The target is a STAS/SEC14 domain-containing protein from Cytophagales, and the sequence shown may be one domain of it: MTHYPKECLKDVKVYFEIEAAADNDWITVHWQGFQKIERSKAGMLKELEVIKATGRTKVLNYNTAIKGPYPVGIDKWIAEEWLPKAASLGLKHAATIVSSNIFASLSAEQTEMAFDGGITYKNFEDEGAAIRWLSSV

The binder is a nanobody (VHH), with both chains numbered sequentially from the first residue shown; the starting sequence is: QVQLQESGGGLVQAGGSLRLSCAASGSVTGIQVGGWYRQAPGKQREFVAISYLFMTKYAGSVKGRFTISRDNAKNTVYLQMNSLEPEDTAVYYCNVVIDNKQYWGQGTQVTVSA

The predicted pose of the binder on its target:
Amino acid sequence: MTHYPKECLKDVKVYFEIEAAADNDWITVHWQGFQKIERSKAGMLKELEVIKATGRTKVLNYNTAIKGPYPVGIDKWIAEEWLPKAASLGLKHAATIVSSNIFASLSAEQTEMAFDGGITYKNFEDEGAAIRWLSSV
Amino acid sequence: QVQLQESGGGLVQAGGSLRLSCAASGSVTGIQVGGWYRQAPGKQREFVAISYLFMTKYAGSVKGRFTISRDNAKNTVYLQMNSLEPEDTAVYYCNVVIDNKQYWGQGTQVTVSA
């Protein structure tokens, strides 16, 4: 499996970290701190680069270290720009680990979602559950 | 401590529009999840709309008529309600996650007359 060494994006502090380790078949992403629109886009564009470079079809996101609100407008950009591109590059599954209270606030419809192009996105509060799911698909 | 203030409810004729607001004040780091629920007399509280990151979902009965949005600078979640029907009559509650804690509003009455 093609790997991708750990890479960080930062300004004052690291806000995004990405790696495709040799011992699994997904891309691991850690998001940290306050997520401004520019930081969110830069990290997600880096995800597209790594998907293309590795050919991996799975992503594991860690969102538990994100602070504050998500940027206004990122949802539209993800739906209209990022998801179609990610699908065209072969992404099929994305798992995201969120805090227990965020997870508790989500409806069943928001814990697992299917998008055009065949991408399935699923939220988890438990890391083990996320890894088990990604390993099963 | 966080306090939620809901506003924008009232009486409206069928086909009309209302915009609900839910403003968070106090020790607010920012709204991570914004949502709206409603409860009609004699019924259980039901989901209306939720916004989290890029995921926006609506109850089937309101899809296409209602729009959830937020203003991060004002720590406010909105529900734009168009083409209102008598079946939309309920007390509407906002539910938000701020600093990984859930908060509920006190509710605002929406009444849609035939």

Every structure and every binding outcome on this page is computed, and none has been measured.

Applied to the parent sequence, the swap F54->S in CDR2 is predicted to disfavor binding strongly. The parent's F54 sits against the target's D75, I78, F115 and Y121, a largely greasy and aromatic patch. No trustworthy placement is predicted for S54. The likely reason is that serine is too small and polar to replace a phenyl ring here. F54 stays.

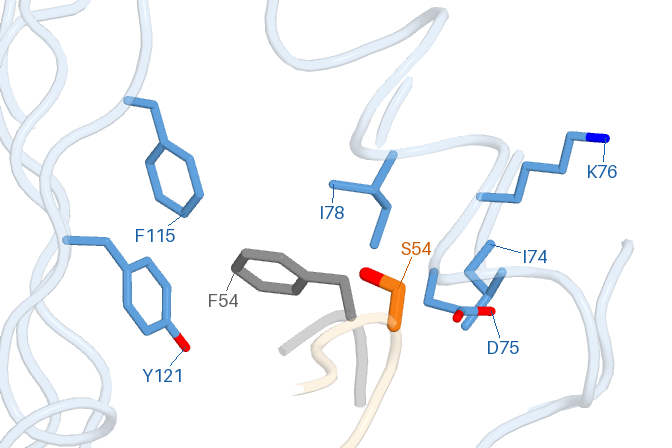
Close-up of F54->S near the target's I74, D75, I78, F115 and Y121, with the old side chain in gray, the new one in orange and the target's residues in blue, the variant being laid onto the earlier design's pose. Throughout, dashed lines are the polar contacts of just the one model drawn; the text counts only contacts that most of the models share.

The variant Y52->W + Q102->N, one swap in CDR2 and one in CDR3, gives a predicted affinity loss. In the parent sequence, Y52 hydrogen-bonds to the target's Y70 and packs against Y70, V98, I102 and L106, while Q102 only grazes N101, A104 and S105. Neither new side chain is placed reliably. Tryptophan keeps an aromatic ring but lacks tyrosine's hydroxyl, which may matter beside Y70; the pairing leaves N102's share unknown. Neither swap is kept.

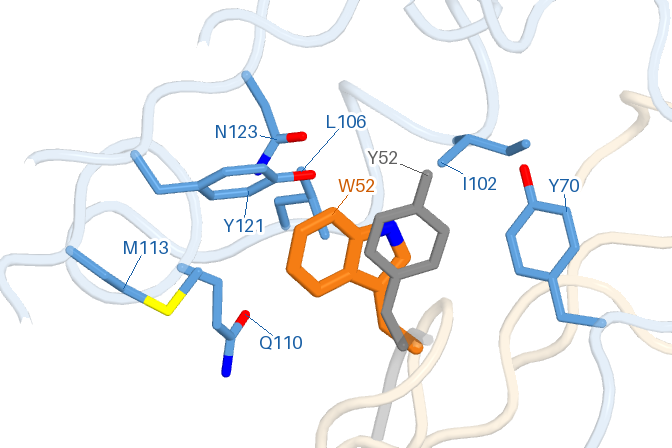
Close-up of Y52->W near the target's Y70, I102, L106, Q110 and M113.

The mutant T29->V, in CDR1, is classed as affinity-neutral by prediction. T29 makes only light contact with the target's F34, G68 and P69. V29 settles against F34, a reasonable match of nonpolar groups, but the extra packing brings no clear predicted benefit by itself. The parent sequence keeps T29.

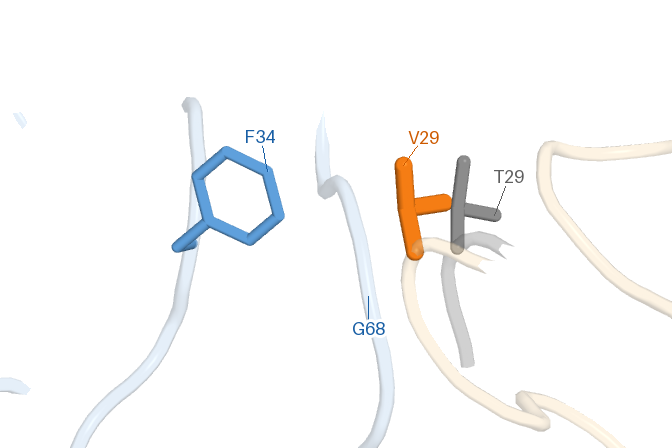
Close-up of T29->V near the target's F34 and G68.

With I31->L + Y52->F + F54->T, spanning CDR1 and CDR2, the binder is likely much looser than the parent sequence, according to the prediction. I31 merely brushes the target's P69 and Y70. Y52 supplies the hydrogen bond to Y70 and packing on its neighbors, and F54 covers D75, I78, F115 and Y121. None of the three replacements has a dependable modelled position. Y52->F removes a hydroxyl and F54->T removes a ring, so either could plausibly hurt, but the variant can't divide the blame. All three swaps are dropped.

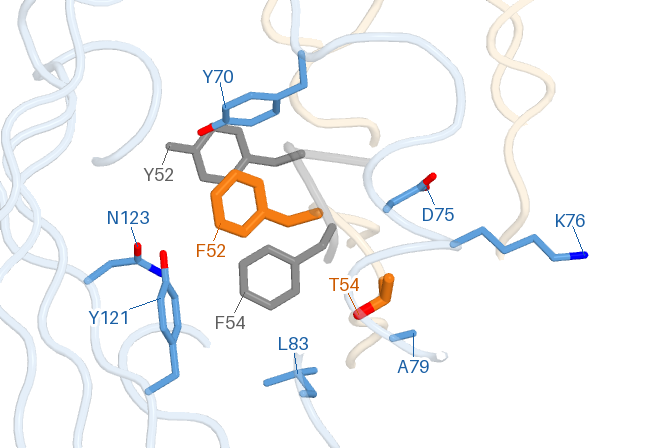
Close-up of Y52->F and F54->T near the target's Y70, D75, K76, A79, L83 and Y121.

Applied to the parent sequence, G30->P + V33->I, both in CDR1, strongly disfavors binding in the prediction. G30 hardly meets the target, touching only P69 lightly, whereas V33 packs against I102. The model gives no reliable position for either new residue. Proline restricts the backbone and isoleucine is bulkier than valine, so a disturbed loop or a crowded contact is possible; the data don't say which. The parent sequence is unchanged.

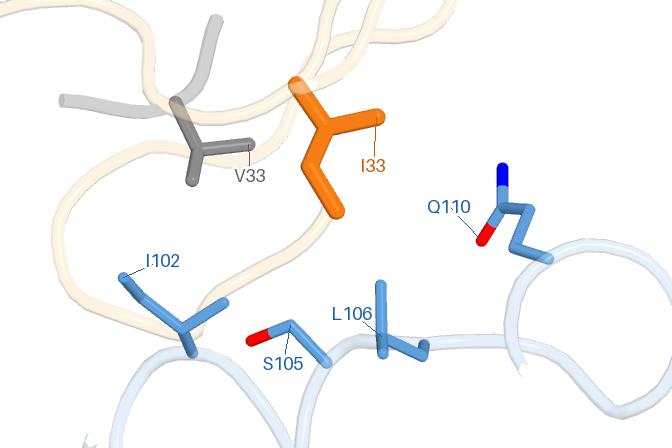
Close-up of V33->I near the target's I102, S105, L106 and Q110.

The variant G30->M + Q32->W + I50->Y, with two swaps in CDR1 and one in CDR2, gives a large predicted affinity loss. Before the change, G30 lightly touches the target's P69, Q32 lies against I102, and I50 packs on S105 and Q110. The new contacts can't be read with confidence. All three replacements are larger, so crowding is a fair guess, though not one that can be pinned to a single position. None is carried forward.

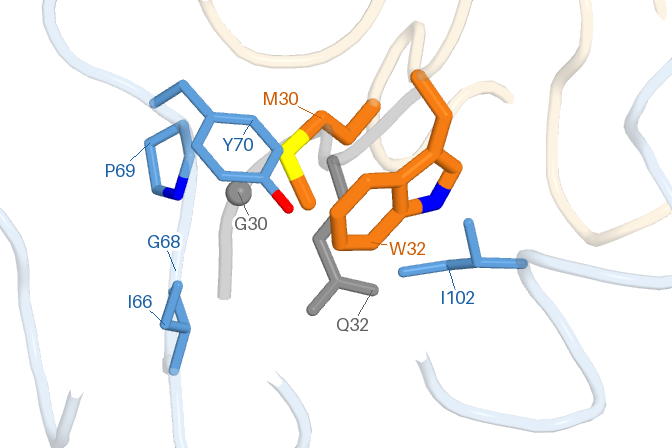
Close-up of Q32->W and G30->M near the target's I66, G68, P69, Y70 and I102.

The mutant K101->Y, in CDR3, is classed as strongly affinity-reducing by prediction. The binder's K101 has only a glancing contact with the target's N101, and Y101 has no dependable placement. Those contacts don't explain so large a drop. The swap exchanges a flexible, positively charged side chain for an aromatic one, but how that causes harm is not visible. K101 stays.

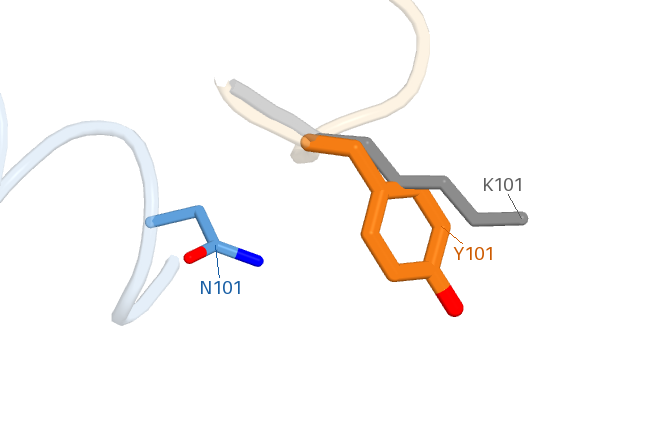
Close-up of K101->Y near the target's N101, with the variant laid onto the earlier design's pose.

With L53->G, in CDR2, the binder is likely looser than the parent sequence, as modelled. L53 packs on the target's Y70, and glycine has no side chain with which to replace that contact. The loss of nonpolar surface is a sufficient, if inferred, reason. No settled arrangement is predicted for G53, and the parent sequence keeps L53.

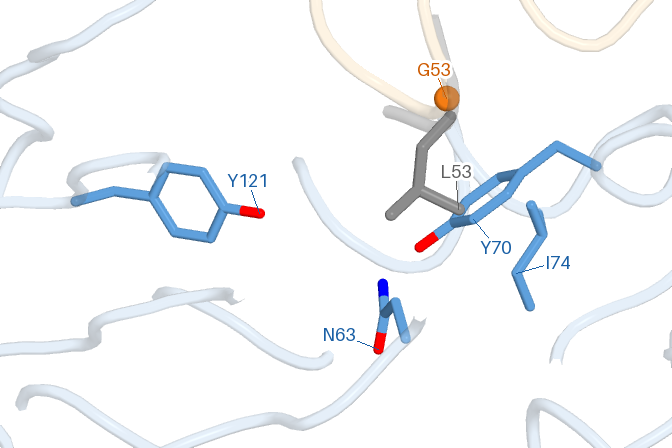
Close-up of L53->G near the target's N63, Y70, I74 and Y121.

Applied to the parent sequence, L53->F + N95->D + Q102->R, one swap in CDR2 and two in CDR3, is predicted to favor binding. F53 keeps the packing on the target's Y70 and extends it to I74 and I78. D95 still only skims S105, as N95 does. R102 turns a light touch into packing on N101 and S105, plus a side-chain hydrogen bond to the backbone of A104. Elsewhere, the binder's F47, R70 and V97 gain packing on S107, V72 and I102 respectively, while Y52 loses V98. A broader aromatic surface and a longer polar side chain plausibly help, but the swaps are not separated. All three enter the parent sequence.

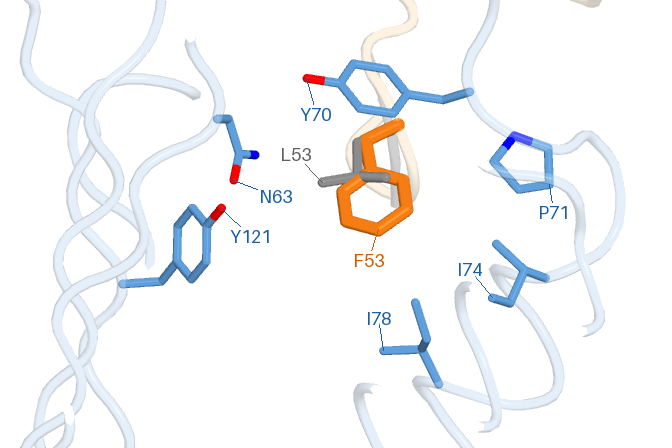
Close-up of L53->F near the target's N63, Y70, P71, I74, I78 and Y121.

The variant F54->R + K101->S, in CDR2 and CDR3, gives a large predicted affinity loss. F54 again covers the target's D75, I78, F115 and Y121, and K101 just reaches N101. Neither replacement is positioned reliably. Arginine's charge is probably a poor substitute for a phenyl ring on a mostly nonpolar patch, even with the acidic D75 nearby. K101->S may add to the damage. The parent sequence keeps both original residues.

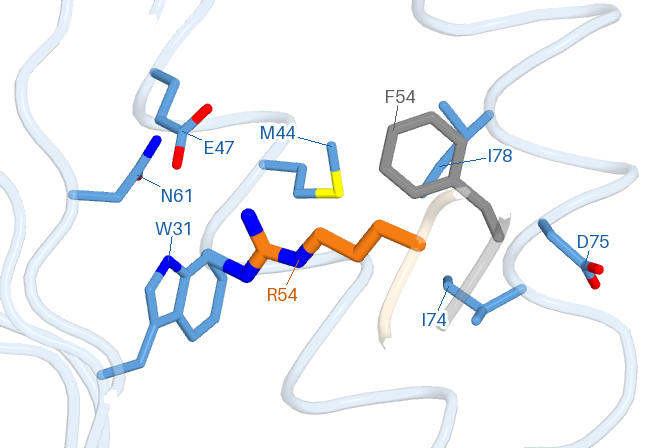
Close-up of F54->R near the target's W31, M44, E47, I74, D75 and I78.

The mutant T29->V + M55->T, in CDR1 and CDR2, is classed as affinity-enhancing by prediction. V29 packs on the target's F34, as it does when tried alone. M55 offers a backbone hydrogen bond to Q110 and packs on M113 and Y121; T55 instead hydrogen-bonds to Q110 through its side chain and keeps only M113. K57 and R70 also lose packing, on M113 and V72. A small polar side chain may suit Q110 better than methionine does. Since T29->V is neutral in the earlier background, M55->T is the likelier source of the gain, but that is not isolated here. Both swaps are carried forward.

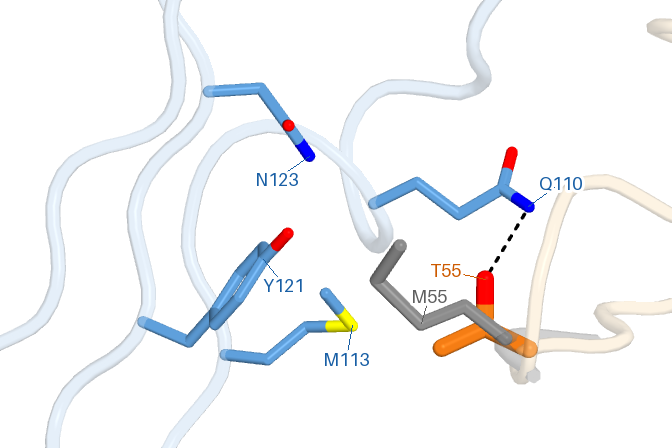
Close-up of M55->T near the target's Q110, M113, Y121 and N123.

With I50->L + T55->M, both in CDR2, the binder is likely looser than the parent sequence, by prediction. I50 packs on the target's L106, while L50 moves to Q110. M55 regains packing on Y121 and keeps M113, but gives up T55's hydrogen bond to Q110. F47 also loses S107. The lost polar contact is a plausible cause, with the effect of leucine unresolved. The parent sequence keeps I50 and T55.

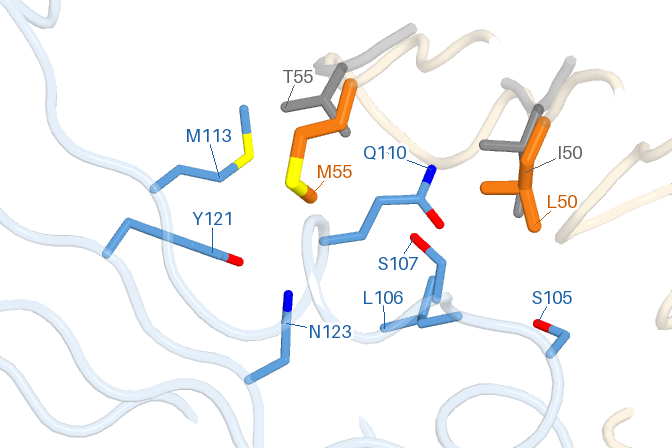
Close-up of I50->L and T55->M near the target's S105, L106, S107, Q110, M113 and Y121.

Applied to the parent sequence, V29->S + F53->L + T55->M, one swap in CDR1 and two in CDR2, is predicted to disfavor binding. S29 still rests on the target's F34. L53 retains Y70 but loses I74 and I78, and M55 trades the hydrogen bond to Q110 for packing on Y121. Q32's hydrogen bond to the backbone of I66 also disappears. Less aromatic surface at 53 may contribute, but the three effects can't be separated. None of the swaps is retained.

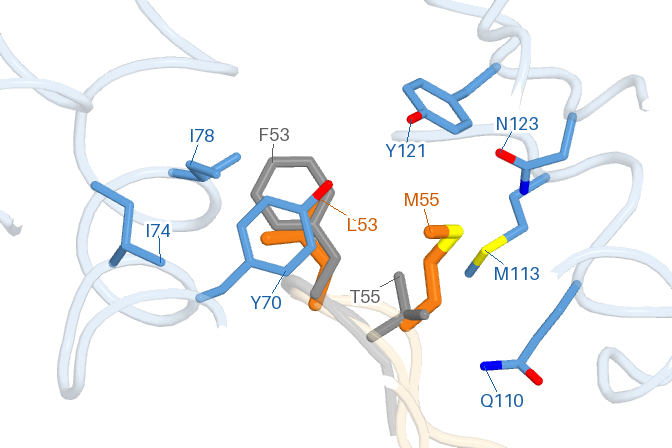
Close-up of F53->L and T55->M near the target's Y70, I74, I78, Q110, M113 and Y121.

The variant Y52->K, in CDR2, gives a large predicted affinity loss. Y52 hydrogen-bonds to the target's Y70 and packs on Y70, I102 and L106. Lysine brings a charge and no ring, which probably suits these neighbors badly, and its modelled position is too uncertain to interpret. Y52 stays.

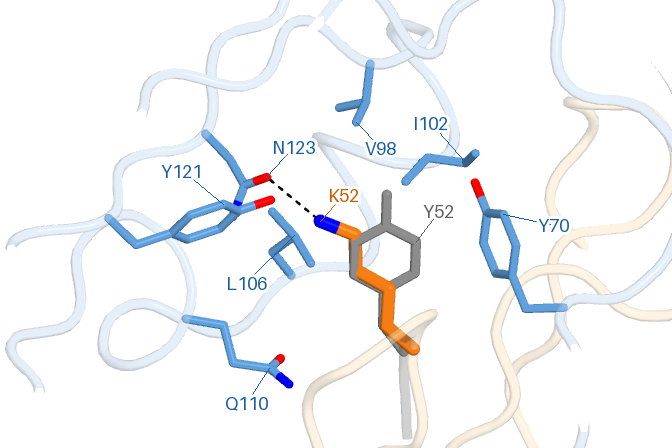
Close-up of Y52->K near the target's Y70, V98, I102, L106 and Q110.

The mutant I50->V, in CDR2, is classed as affinity-enhancing by prediction. I50 packs on the target's L106; the slightly smaller V50 packs on Q110 instead. Alongside this, Y52 recovers its packing on V98, and T55 gains a backbone hydrogen bond to Q110. A slimmer side chain may let the neighboring residues settle better. As the only swap, I50->V accounts for the predicted gain, and it joins the parent sequence.

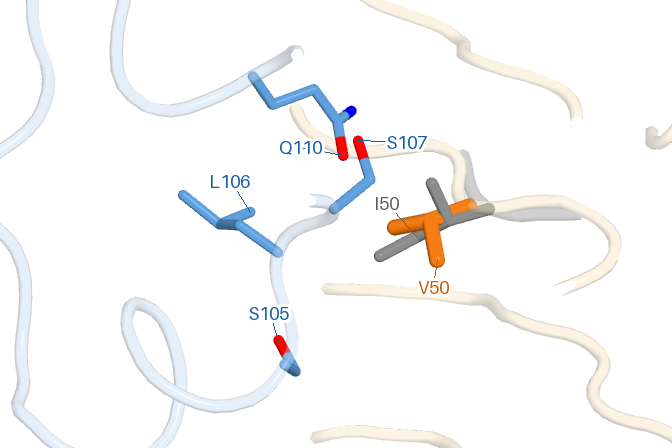
Close-up of I50->V near the target's S105, L106, S107 and Q110.

With T55->N + D99->E, in CDR2 and CDR3, the binder is likely much looser than the parent sequence, in the model's estimate. N55 keeps the backbone hydrogen bond to the target's Q110 and the packing on M113, and adds packing on Q110, but loses the side-chain hydrogen bond that T55 makes there. Residue 99 has no steady target contact with either side chain. The lost bond may matter, yet the contacts don't account for the size of the drop. T55 and D99 remain.

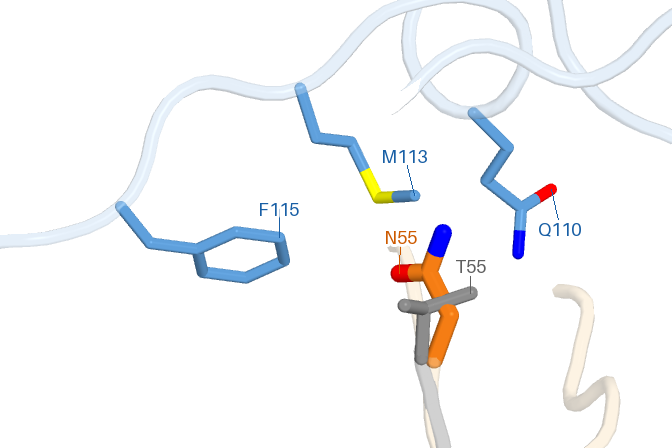
Close-up of T55->N near the target's Q110, M113 and F115.

The overall best design carries T29->V, I50->V, L53->F, M55->T, N95->D and Q102->R, and is predicted to bind far better than the starting sequence: QVQLQESGGGLVQAGGSLRLSCAASGSVVGIQVGGWYRQAPGKQREFVAVSYFFTTKYAGSVKGRFTISRDNAKNTVYLQMNSLEPEDTAVYYCDVVIDNKRYWGQGTQVTVSA

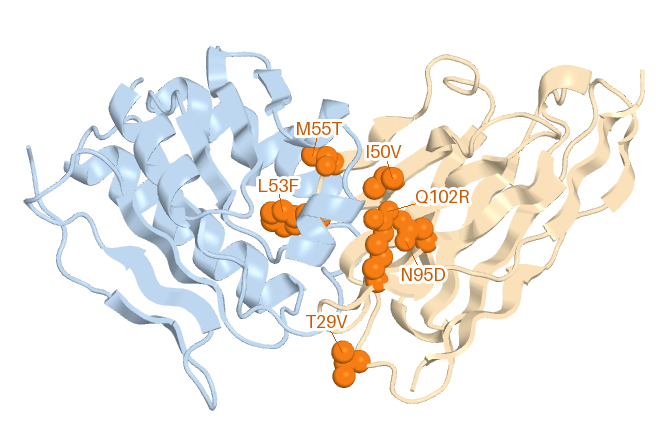
The whole final complex, with the target in pale blue, the binder in pale orange and the side chains that differ from the start as orange spheres.

What the predictions favor is a CDR2 that presents aromatic residues to the target's nonpolar surface. Position 54 wants phenylalanine against D75, I78, F115 and Y121: serine alone is strongly unfavorable, and the variants containing threonine or arginine agree. Position 52 wants tyrosine, which combines a ring with a hydrogen bond to Y70. Lysine alone fails badly in the prediction, and the mixed variants with tryptophan or phenylalanine also lose. Position 53 needs a nonpolar side chain on Y70; glycine is poor, and phenylalanine looks better than leucine, though only in combined variants.

Next to these, position 50 favors compact valine, while the larger or differently shaped side chains there are tested only in company. Position 55 seems to prefer threonine, which can hydrogen-bond to Q110 and still pack on M113; methionine and asparagine look worse, but never in isolation. In CDR3, arginine at 102 reaches the backbone of A104 and is a promising but unseparated choice. K101 is best left alone, since tyrosine there is strongly unfavorable for reasons the contacts don't reveal.

In CDR1, valine at 29 is acceptable against F34, with no clear benefit of its own. Changes at G30, Q32 and V33 call for caution, because every variant containing them loses, although no single swap is isolated. The binder's R70, N72 and N100 hold the backbone of Y70 or the S99-N101 stretch in the final model, but they are never varied, so their importance is untested. The main things to avoid are small, polar or charged replacements at 54, loss of the tyrosine at 52, and an empty position 53.